# Side-chain changes in a minibinder against a stress-response A/B barrel protein

The target is a stress-response A/B barrel domain-containing protein from Pezizomycotina.

Target sequence: MPIQRITYFKVIDDGHFATLFDAYRTLKKDNQKDGKPYILEISGYQPIPDARNQGYNFVSMSKFKDLEDMKFYDNECPAHGALKALNVGKVDPPVMTTYFEVP

Starting binder: SGGAYLGALSEEEFEAFMREWAEEAAEELRKVQRRFSSPEKRRRAERFLLRSALRLIARLVPPERREAARRIMREQFGEEFAEVEEEMAR

Computed backbone of the complex, before any changes:
């Protein structure tokens, strides 16, 4: 069952948005599991401003074949590791991540 | 673009950003590598992370600062980074 993942960030440095867009674009090209691309879809977005956003101002949306691949993304994907390293000191906690089954 | 942001930093600020990124990338690599007992798999993970970092440099870092970015990465990751650089330049 495919897994849709959504992660919300509170970016505190306006310059970091361009960094994140380029980083997600790179990850889209760069991701591999056992030598093959495994992320079905991945992109970053800025939400339209709204008081209900609760300070979250950047969204990552990604899709995986199954929960196993989503957990690989979390724990074992070196390309994701390089991207996560860019966020240190650039986002306020908490990062909010949800994932769920989709058709 | 990310190039405009990193281009607008002073040289000192840019180098500090790059050193922080290199250090944090090394920490993320160690987290990934803890899941593998095989030295071969650990080296493969390292090289993959370094290829990803080099692609990010090509997208995020303005052309005139890319050599400084690569130098800082070589300081952190040594010969493995230099080999990946040569490999990707082909």
């Amino acid at each position: 069952m495919p897994i849709q993942r959504i992660t919300y960030f509170k970016v505190i440095d306006d310059g970091h948005f361009a960094t994140l867009f380029d980083a997600y674009r790179t990850l889209k090209k760069d991701n591999q599991k056992d030598g093959k691309p495994y992320i079905l879809e991945i992109s970053g977005y800025q939400p339209i401003p709204d008081a209900r956003n609760q300070g979250y101002n950047f969204v990552s949306m990604s899709k995986f074949k199954d929960l196993e691949d989503m957990k690989f993304y979390d724990n074992e994907c070196p390309a994701h590791g390089a991207l996560k390293a860019l966020n240190v000191g650039k986002v306020d906690p908490p990062v909010m991540t949800t994932y769920f089954e989709v058709p | 673009s990310g190039g405009a942001y990193l281009g607008a930093l002073s040289e000192e600020e840019f180098e500090a950003f790059m050193r922080e990124w290199a250090e944090e990338a090394a920490e993320e690599l160690r987290k990934v590598q803890r899941r593998f007992s095989s030295p071969e798999k650990r080296r493969r993970a390292e090289r993959f992370l370094l290829r990803s970092a080099l692609r990010l440099i090509a997208r995020l870092v303005p052309p005139e600062r890319r050599e400084a970015a690569r130098r800082i990465m070589r300081e952190q990751f040594g010969e493995e980074f230099a080999e990946v650089e040569e490999e990707m330049a082909r």

All structures here are computer models, and every effect on binding is predicted from them rather than measured.

## Val32→Asn

Val32→Asn, in the binder's second helix, is predicted to be tolerated, and the starting design remains the incumbent. Asparagine rests against target Glu76 much as valine does. Binder Arg35 loses its salt bridge to that glutamate at no apparent cost.

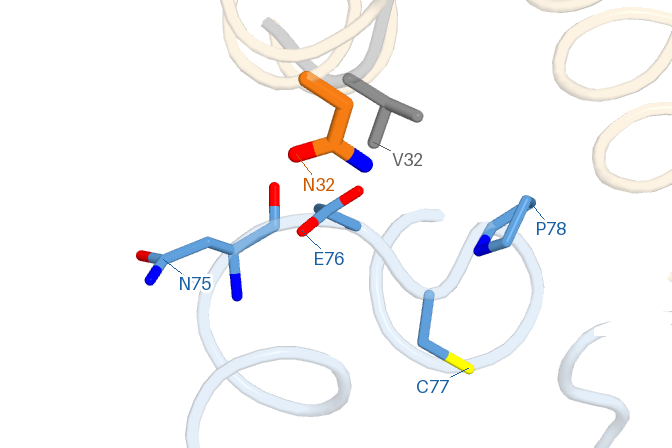
Val32→Asn, with the old side chain in gray, the new one in orange, and target Asn75, Glu76, Cys77 and Pro78 in blue. Here and below, any dashes link polar atoms that lie close in one sampled model; some don't hold up in repeat predictions, and the text doesn't count them.

## Glu28→Asp

Glu28→Asp, also in helix 2, ranks level with the incumbent and is not kept. Glutamate lies against target Gly81, Lys84 and Ala85 and forms a salt bridge with Lys84. The shorter aspartate meets target Leu86 and pairs with Lys90, but the binder adopts a different pose, so this says little about side-chain length alone.

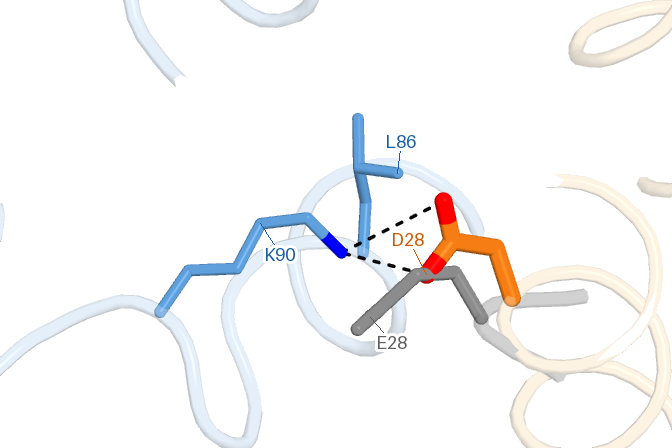
Glu28→Asp beside target Leu86 and Lys90, with the old binder laid onto the new pose.

## Glu28→Trp

With Glu28→Trp, the modelled interaction gets much stronger, and this variant becomes the incumbent. The salt bridge to target Lys84 gives way to an indole ring spread across target Glu76, Cys77, Pro78 and Gly81. Glycine has no side chain, which plausibly leaves room for a flat ring beside the proline.

Elsewhere, binder Phe17 reaches target Leu86 and binder Leu49 reaches target Ala82. The added nonpolar contact seems to outweigh the losses, which include the Val32 contact and Arg35 salt bridge from the binder to target Glu76.

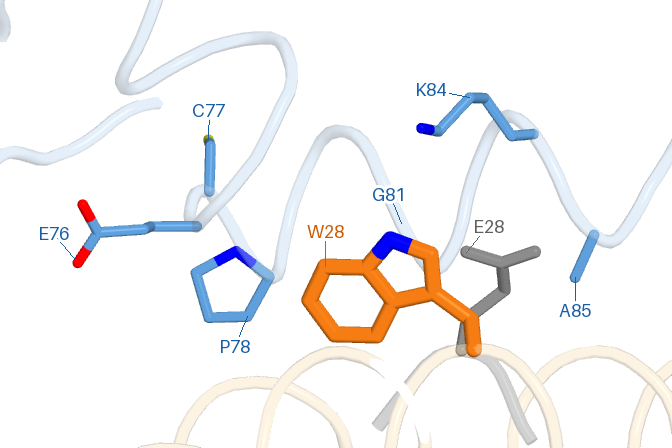
Glu28→Trp among target Glu76, Cys77, Pro78, Gly81, Lys84 and Ala85.

## Ala53→Ile

Ala53→Ile, in helix 3, ranks higher and is carried forward. Either side chain only grazes target Ala82, while binder Tyr5 loses its hydrogen bond to target Lys90 and binder Ser52 its contact with target Ala79. The contacts do not explain the gain.

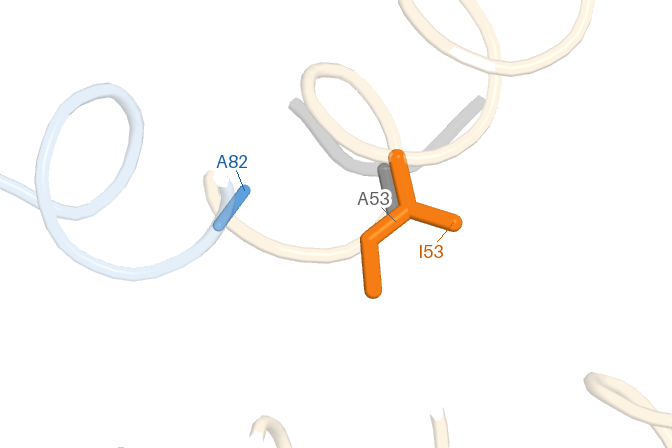
Ala53→Ile near target Ala82.

## Phe48→Asp

Phe48→Asp, in the same helix, is predicted to be advantageous and joins the incumbent. Phenylalanine touches target Gln32 and Pro78, whereas aspartate keeps only the proline. A turn along the helix, binder Ser52 returns to target Ala79 and hydrogen-bonds to its backbone. Removing the bulky ring may let the helix settle more comfortably.

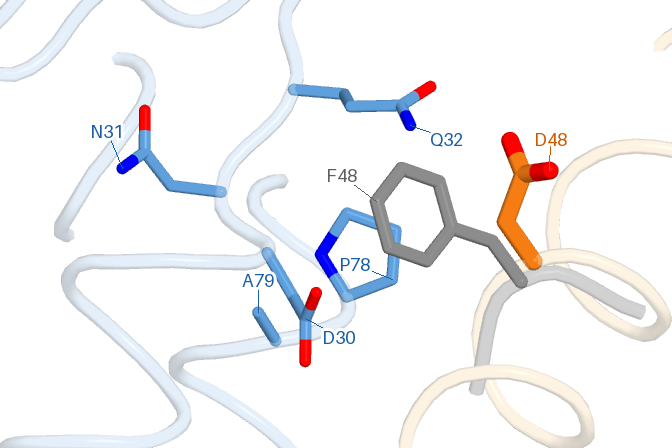
Phe48→Asp with target Asp30, Asn31, Gln32, Pro78 and Ala79.

## Val32→Ala

The Val32→Ala variant ranks about the same as the incumbent, which stays. Valine now only skims target Asn75 and Glu76, and alanine skims Asn75 alone, so there is little to lose. Binder Phe36 picks up target Glu76, while binder Ser52 drops its hydrogen bond.

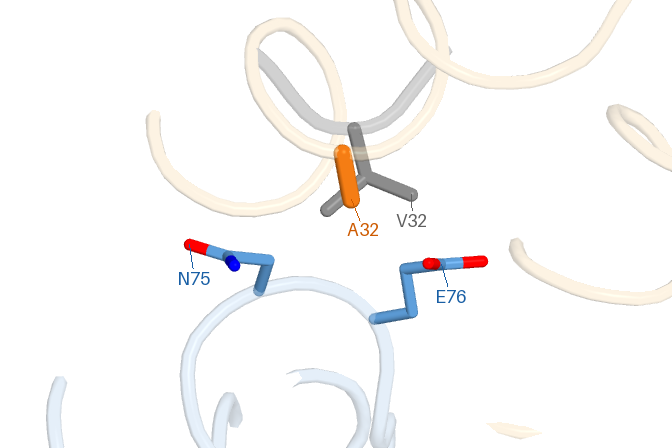
Val32→Ala next to target Asn75 and Glu76.

## Leu60→Gln

Leu60→Gln, in helix 3, is predicted to be severely damaging and is discarded. Leucine sits among target Thr19, Asp22 and Leu86, spanning two helical stretches. Glutamine stays against Asp22 and hydrogen-bonds to the Thr19 backbone, but loses Leu86. A polar amide is costly to remove from water, and the new bond probably cannot replace the hydrophobic packing.

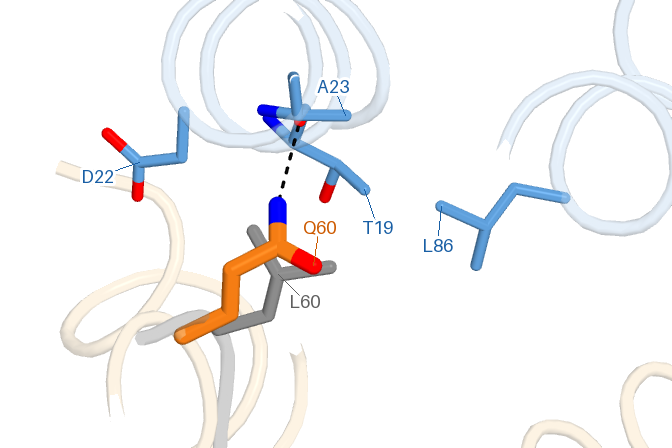
Leu60→Gln amid target Thr19, Asp22, Ala23 and Leu86.

## Asp48→Ala

Asp48→Ala is predicted to be harmless but brings no gain, so aspartate stays. Both residues contact target Pro78, and binder Arg59 is no longer close to the like charge of target Lys29. Since alanine serves equally well, the earlier gain at position 48 probably comes from removing phenylalanine rather than adding a charge.

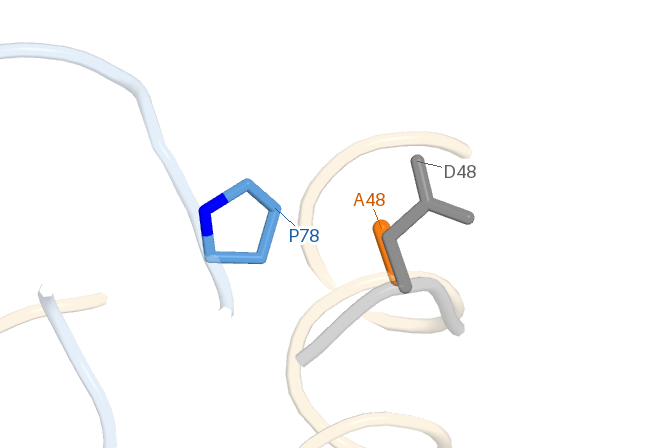
Asp48→Ala beside target Pro78.

## Leu49→Glu

Leu49→Glu, in helix 3, underperforms in silico and is dropped. Leucine's nonpolar contact with target Ala82 becomes a hydrogen bond to that residue's backbone. Binder Trp28 shifts from target Cys77 and Pro78 toward Asn75 and Lys84, and binder Ser52 loses its packing against target Ala79. A carboxylate appears ill suited to this nonpolar patch.

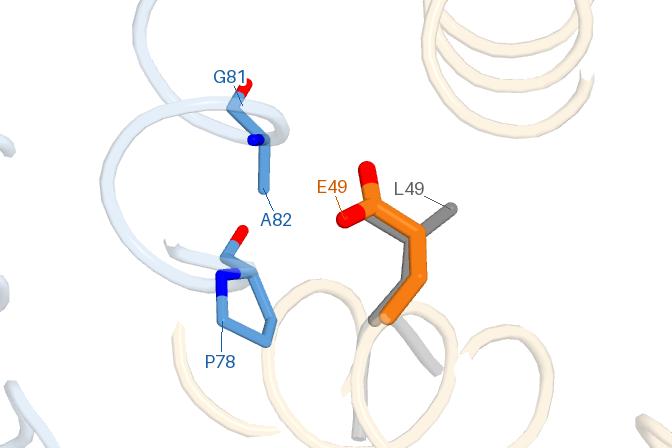
Leu49→Glu with target Pro78, Gly81 and Ala82.

## Trp28→Glu

The reversal Trp28→Glu ranks lower, so tryptophan is retained. Glutamate recovers the salt bridge to target Lys84 and still touches Gly81, but leaves Glu76, Cys77 and Pro78. Binder Val32 and Phe36 fill in at target Glu76, and binder Leu49 at target Pro78, while binder Ser52 loses its hydrogen bond. Broad aromatic contact again seems worth more here than an ion pair.

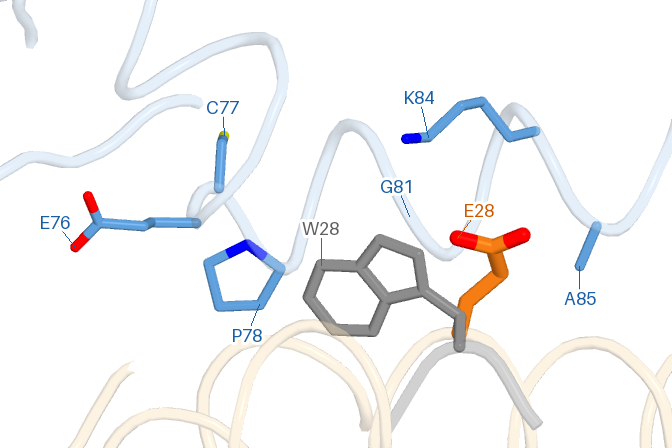
Trp28→Glu with target Glu76, Cys77, Pro78, Gly81, Lys84 and Ala85.

## Trp21→Phe

Trp21→Phe, in helix 2, leaves the modelled interaction about as strong and is not adopted. Phenylalanine preserves the contacts with target Ala85 and Leu86 but cannot donate tryptophan's hydrogen bond to the Ala82 backbone. Packing also lapses between binder Ser52 and target Ala79, and between binder Leu60 and target Thr19. The ring probably matters more than its hydrogen bond.

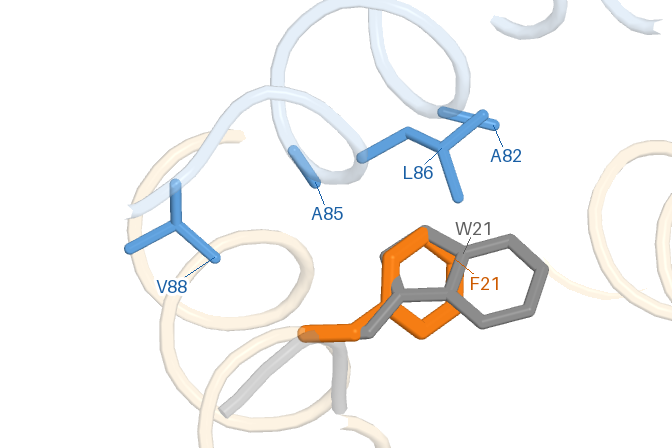
Trp21→Phe alongside target Ala82, Ala85, Leu86 and Val88.

## Leu49→Trp

With Leu49→Trp, the modelled interaction gets much weaker, and leucine stays. The new ring lies on target Pro78 and Gly81 instead of Ala82, entering the patch used by binder Trp28. That residue loses target Glu76, Cys77 and Pro78 and gains Lys84. The two tryptophans appear to compete for one surface.

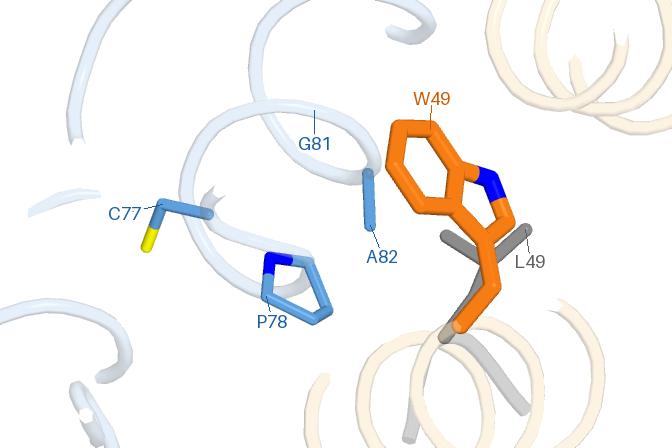
Leu49→Trp near target Cys77, Pro78, Gly81 and Ala82.

## Arg35→Gln

Arg35→Gln, in helix 2, is predicted to be tolerated, without displacing the incumbent. Arginine leans on target Asn75, and glutamine hydrogen-bonds to the same residue's backbone. The positive charge looks dispensable.

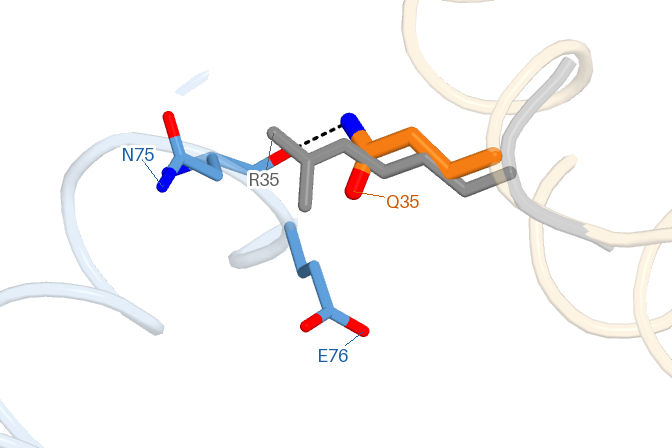
Arg35→Gln beside target Asn75 and Glu76.

## Phe17→Ile

Phe17→Ile, in helix 2, ranks on a par with the incumbent and is set aside. Phenylalanine contacts target Leu86 and Lys90, whereas isoleucine just brushes Lys90. Among other shifts, binder Leu60 trades target Leu86 for Ala23, and binder Tyr5 trades its hydrogen bond to target Asp13 for contact with His16. These new contacts may offset the losses.

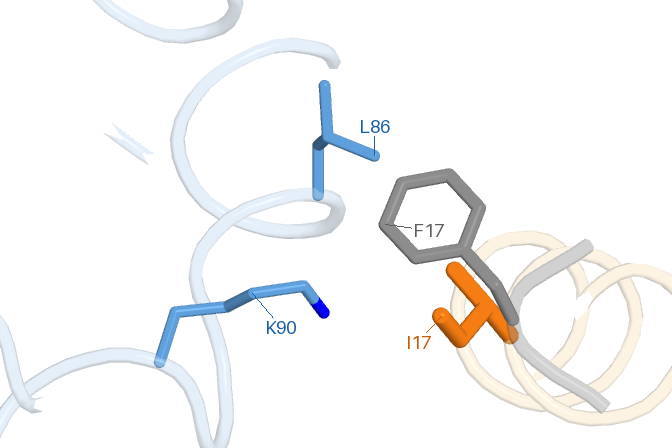
Phe17→Ile with target Leu86 and Lys90.

## Tyr5→His

In helix 1, Tyr5→His is predicted to be harmless, and the incumbent is unchanged. Tyrosine's hydrogen bonds to target Asp13 and Lys90 in this comparison give way to a bond from histidine to the Gly15 backbone. Both rings lie against Gly15, suggesting that the particular polar partners matter little.

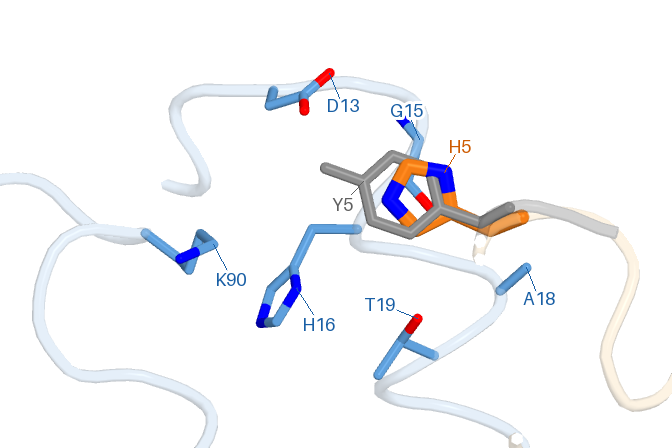
Tyr5→His among target Asp13, Gly15, His16 and Lys90.

## Glu24→Gly

Glu24→Gly, in helix 2, outperforms the incumbent in silico and replaces it. Glutamate presses against target Ala85 and Val88, which glycine scarcely reaches. Binder Glu20 now contacts target Val88 and forms a salt bridge with Lys90. Glycine usually destabilizes a helix, but removing a charge from nonpolar neighbors and letting Glu20 engage may more than compensate.

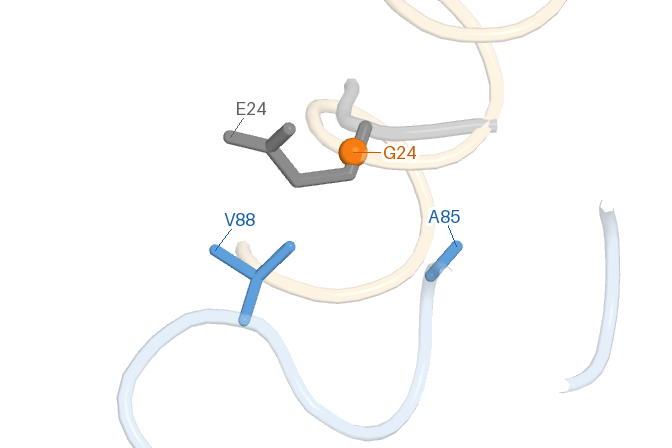
Glu24→Gly next to target Ala85 and Val88.

## Arg55→Lys

Arg55→Lys, in helix 3, ranks neither higher nor lower, so arginine remains. Both side chains lie against target Asp30, and both offer that acidic residue a long, positively charged neighbor.

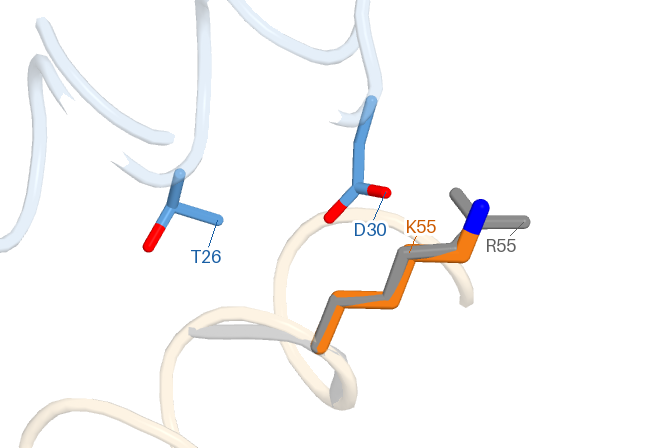
Arg55→Lys near target Thr26 and Asp30.

## Leu49→Gly

Leu49→Gly is predicted to be very harmful and is rejected. Leucine's contact with target Ala82 dwindles to a faint touch on Pro78 and Ala82. Binder Glu20 loses its salt bridge, binder Ser52 loses its hydrogen bond, and binder Trp28 picks up target Lys84. A gap in the packing and a more flexible helix could both contribute.

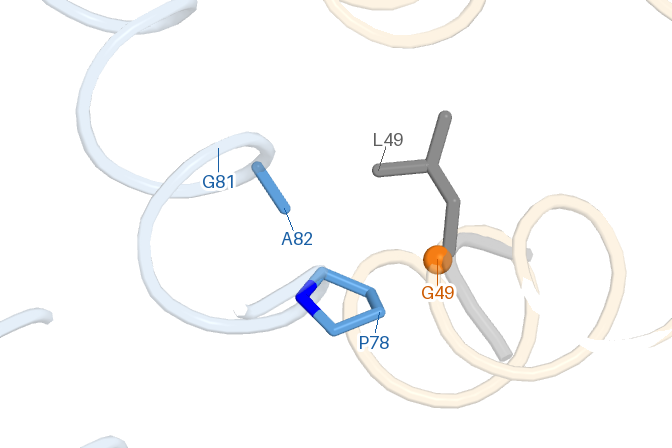
Leu49→Gly with target Pro78, Gly81 and Ala82.

## Arg59→Asn

Arg59→Asn, in helix 3, is predicted to be neutral, and the incumbent stands. Arginine touches target Thr26 and forms a salt bridge with Asp30, but also sits near the positive Lys29. Asparagine simply hydrogen-bonds to Thr26. Losing attraction and repulsion together may roughly cancel out.

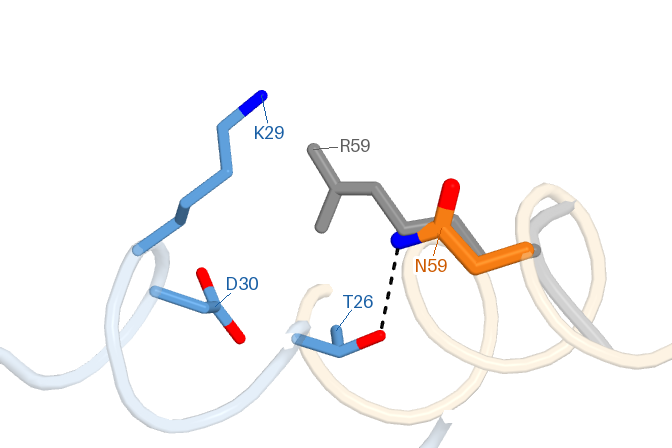
Arg59→Asn beside target Thr26, Lys29 and Asp30.

## The resulting design and what the target favors

The best design carries Glu24→Gly, Glu28→Trp, Phe48→Asp and Ala53→Ile. It ranks far higher than the start, and its interface is predicted with confidence.

Final binder: SGGAYLGALSEEEFEAFMREWAEGAAEWLRKVQRRFSSPEKRRRAERDLLRSILRLIARLVPPERREAARRIMREQFGEEFAEVEEEMAR

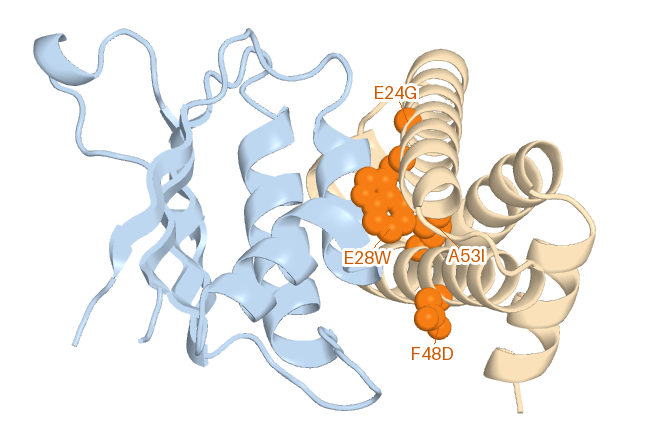
The whole final complex, with the target in pale blue, the binder in pale orange and the side chains that differ from the start as orange spheres.

The predictions favor well-fitted nonpolar side chains at three binder positions. Position 28 does best with tryptophan lying across target Glu76, Cys77, Pro78 and Gly81. Position 49 favors leucine against target Ala82, and the lower ranks of glutamate, tryptophan and glycine suggest a need for a medium-sized hydrophobic residue. Position 60 prefers leucine to glutamine among target Thr19, Asp22 and Leu86. Binder Leu56 and Ser52 also sit in the modelled interface, but no variant tests them.

Around these, the models favor a small residue at binder position 48, glycine over glutamate at 24 and, for unclear reasons, isoleucine over alanine at 53. Either tryptophan or phenylalanine serves at 21, and positions 5, 17, 32, 35, 55 and 59 accept the individual changes tried. The predictions argue against a bulky ring at 48 or 49, against removing the side chain at 49, and against exchanging the central nonpolar contacts for hydrogen bonds or salt bridges.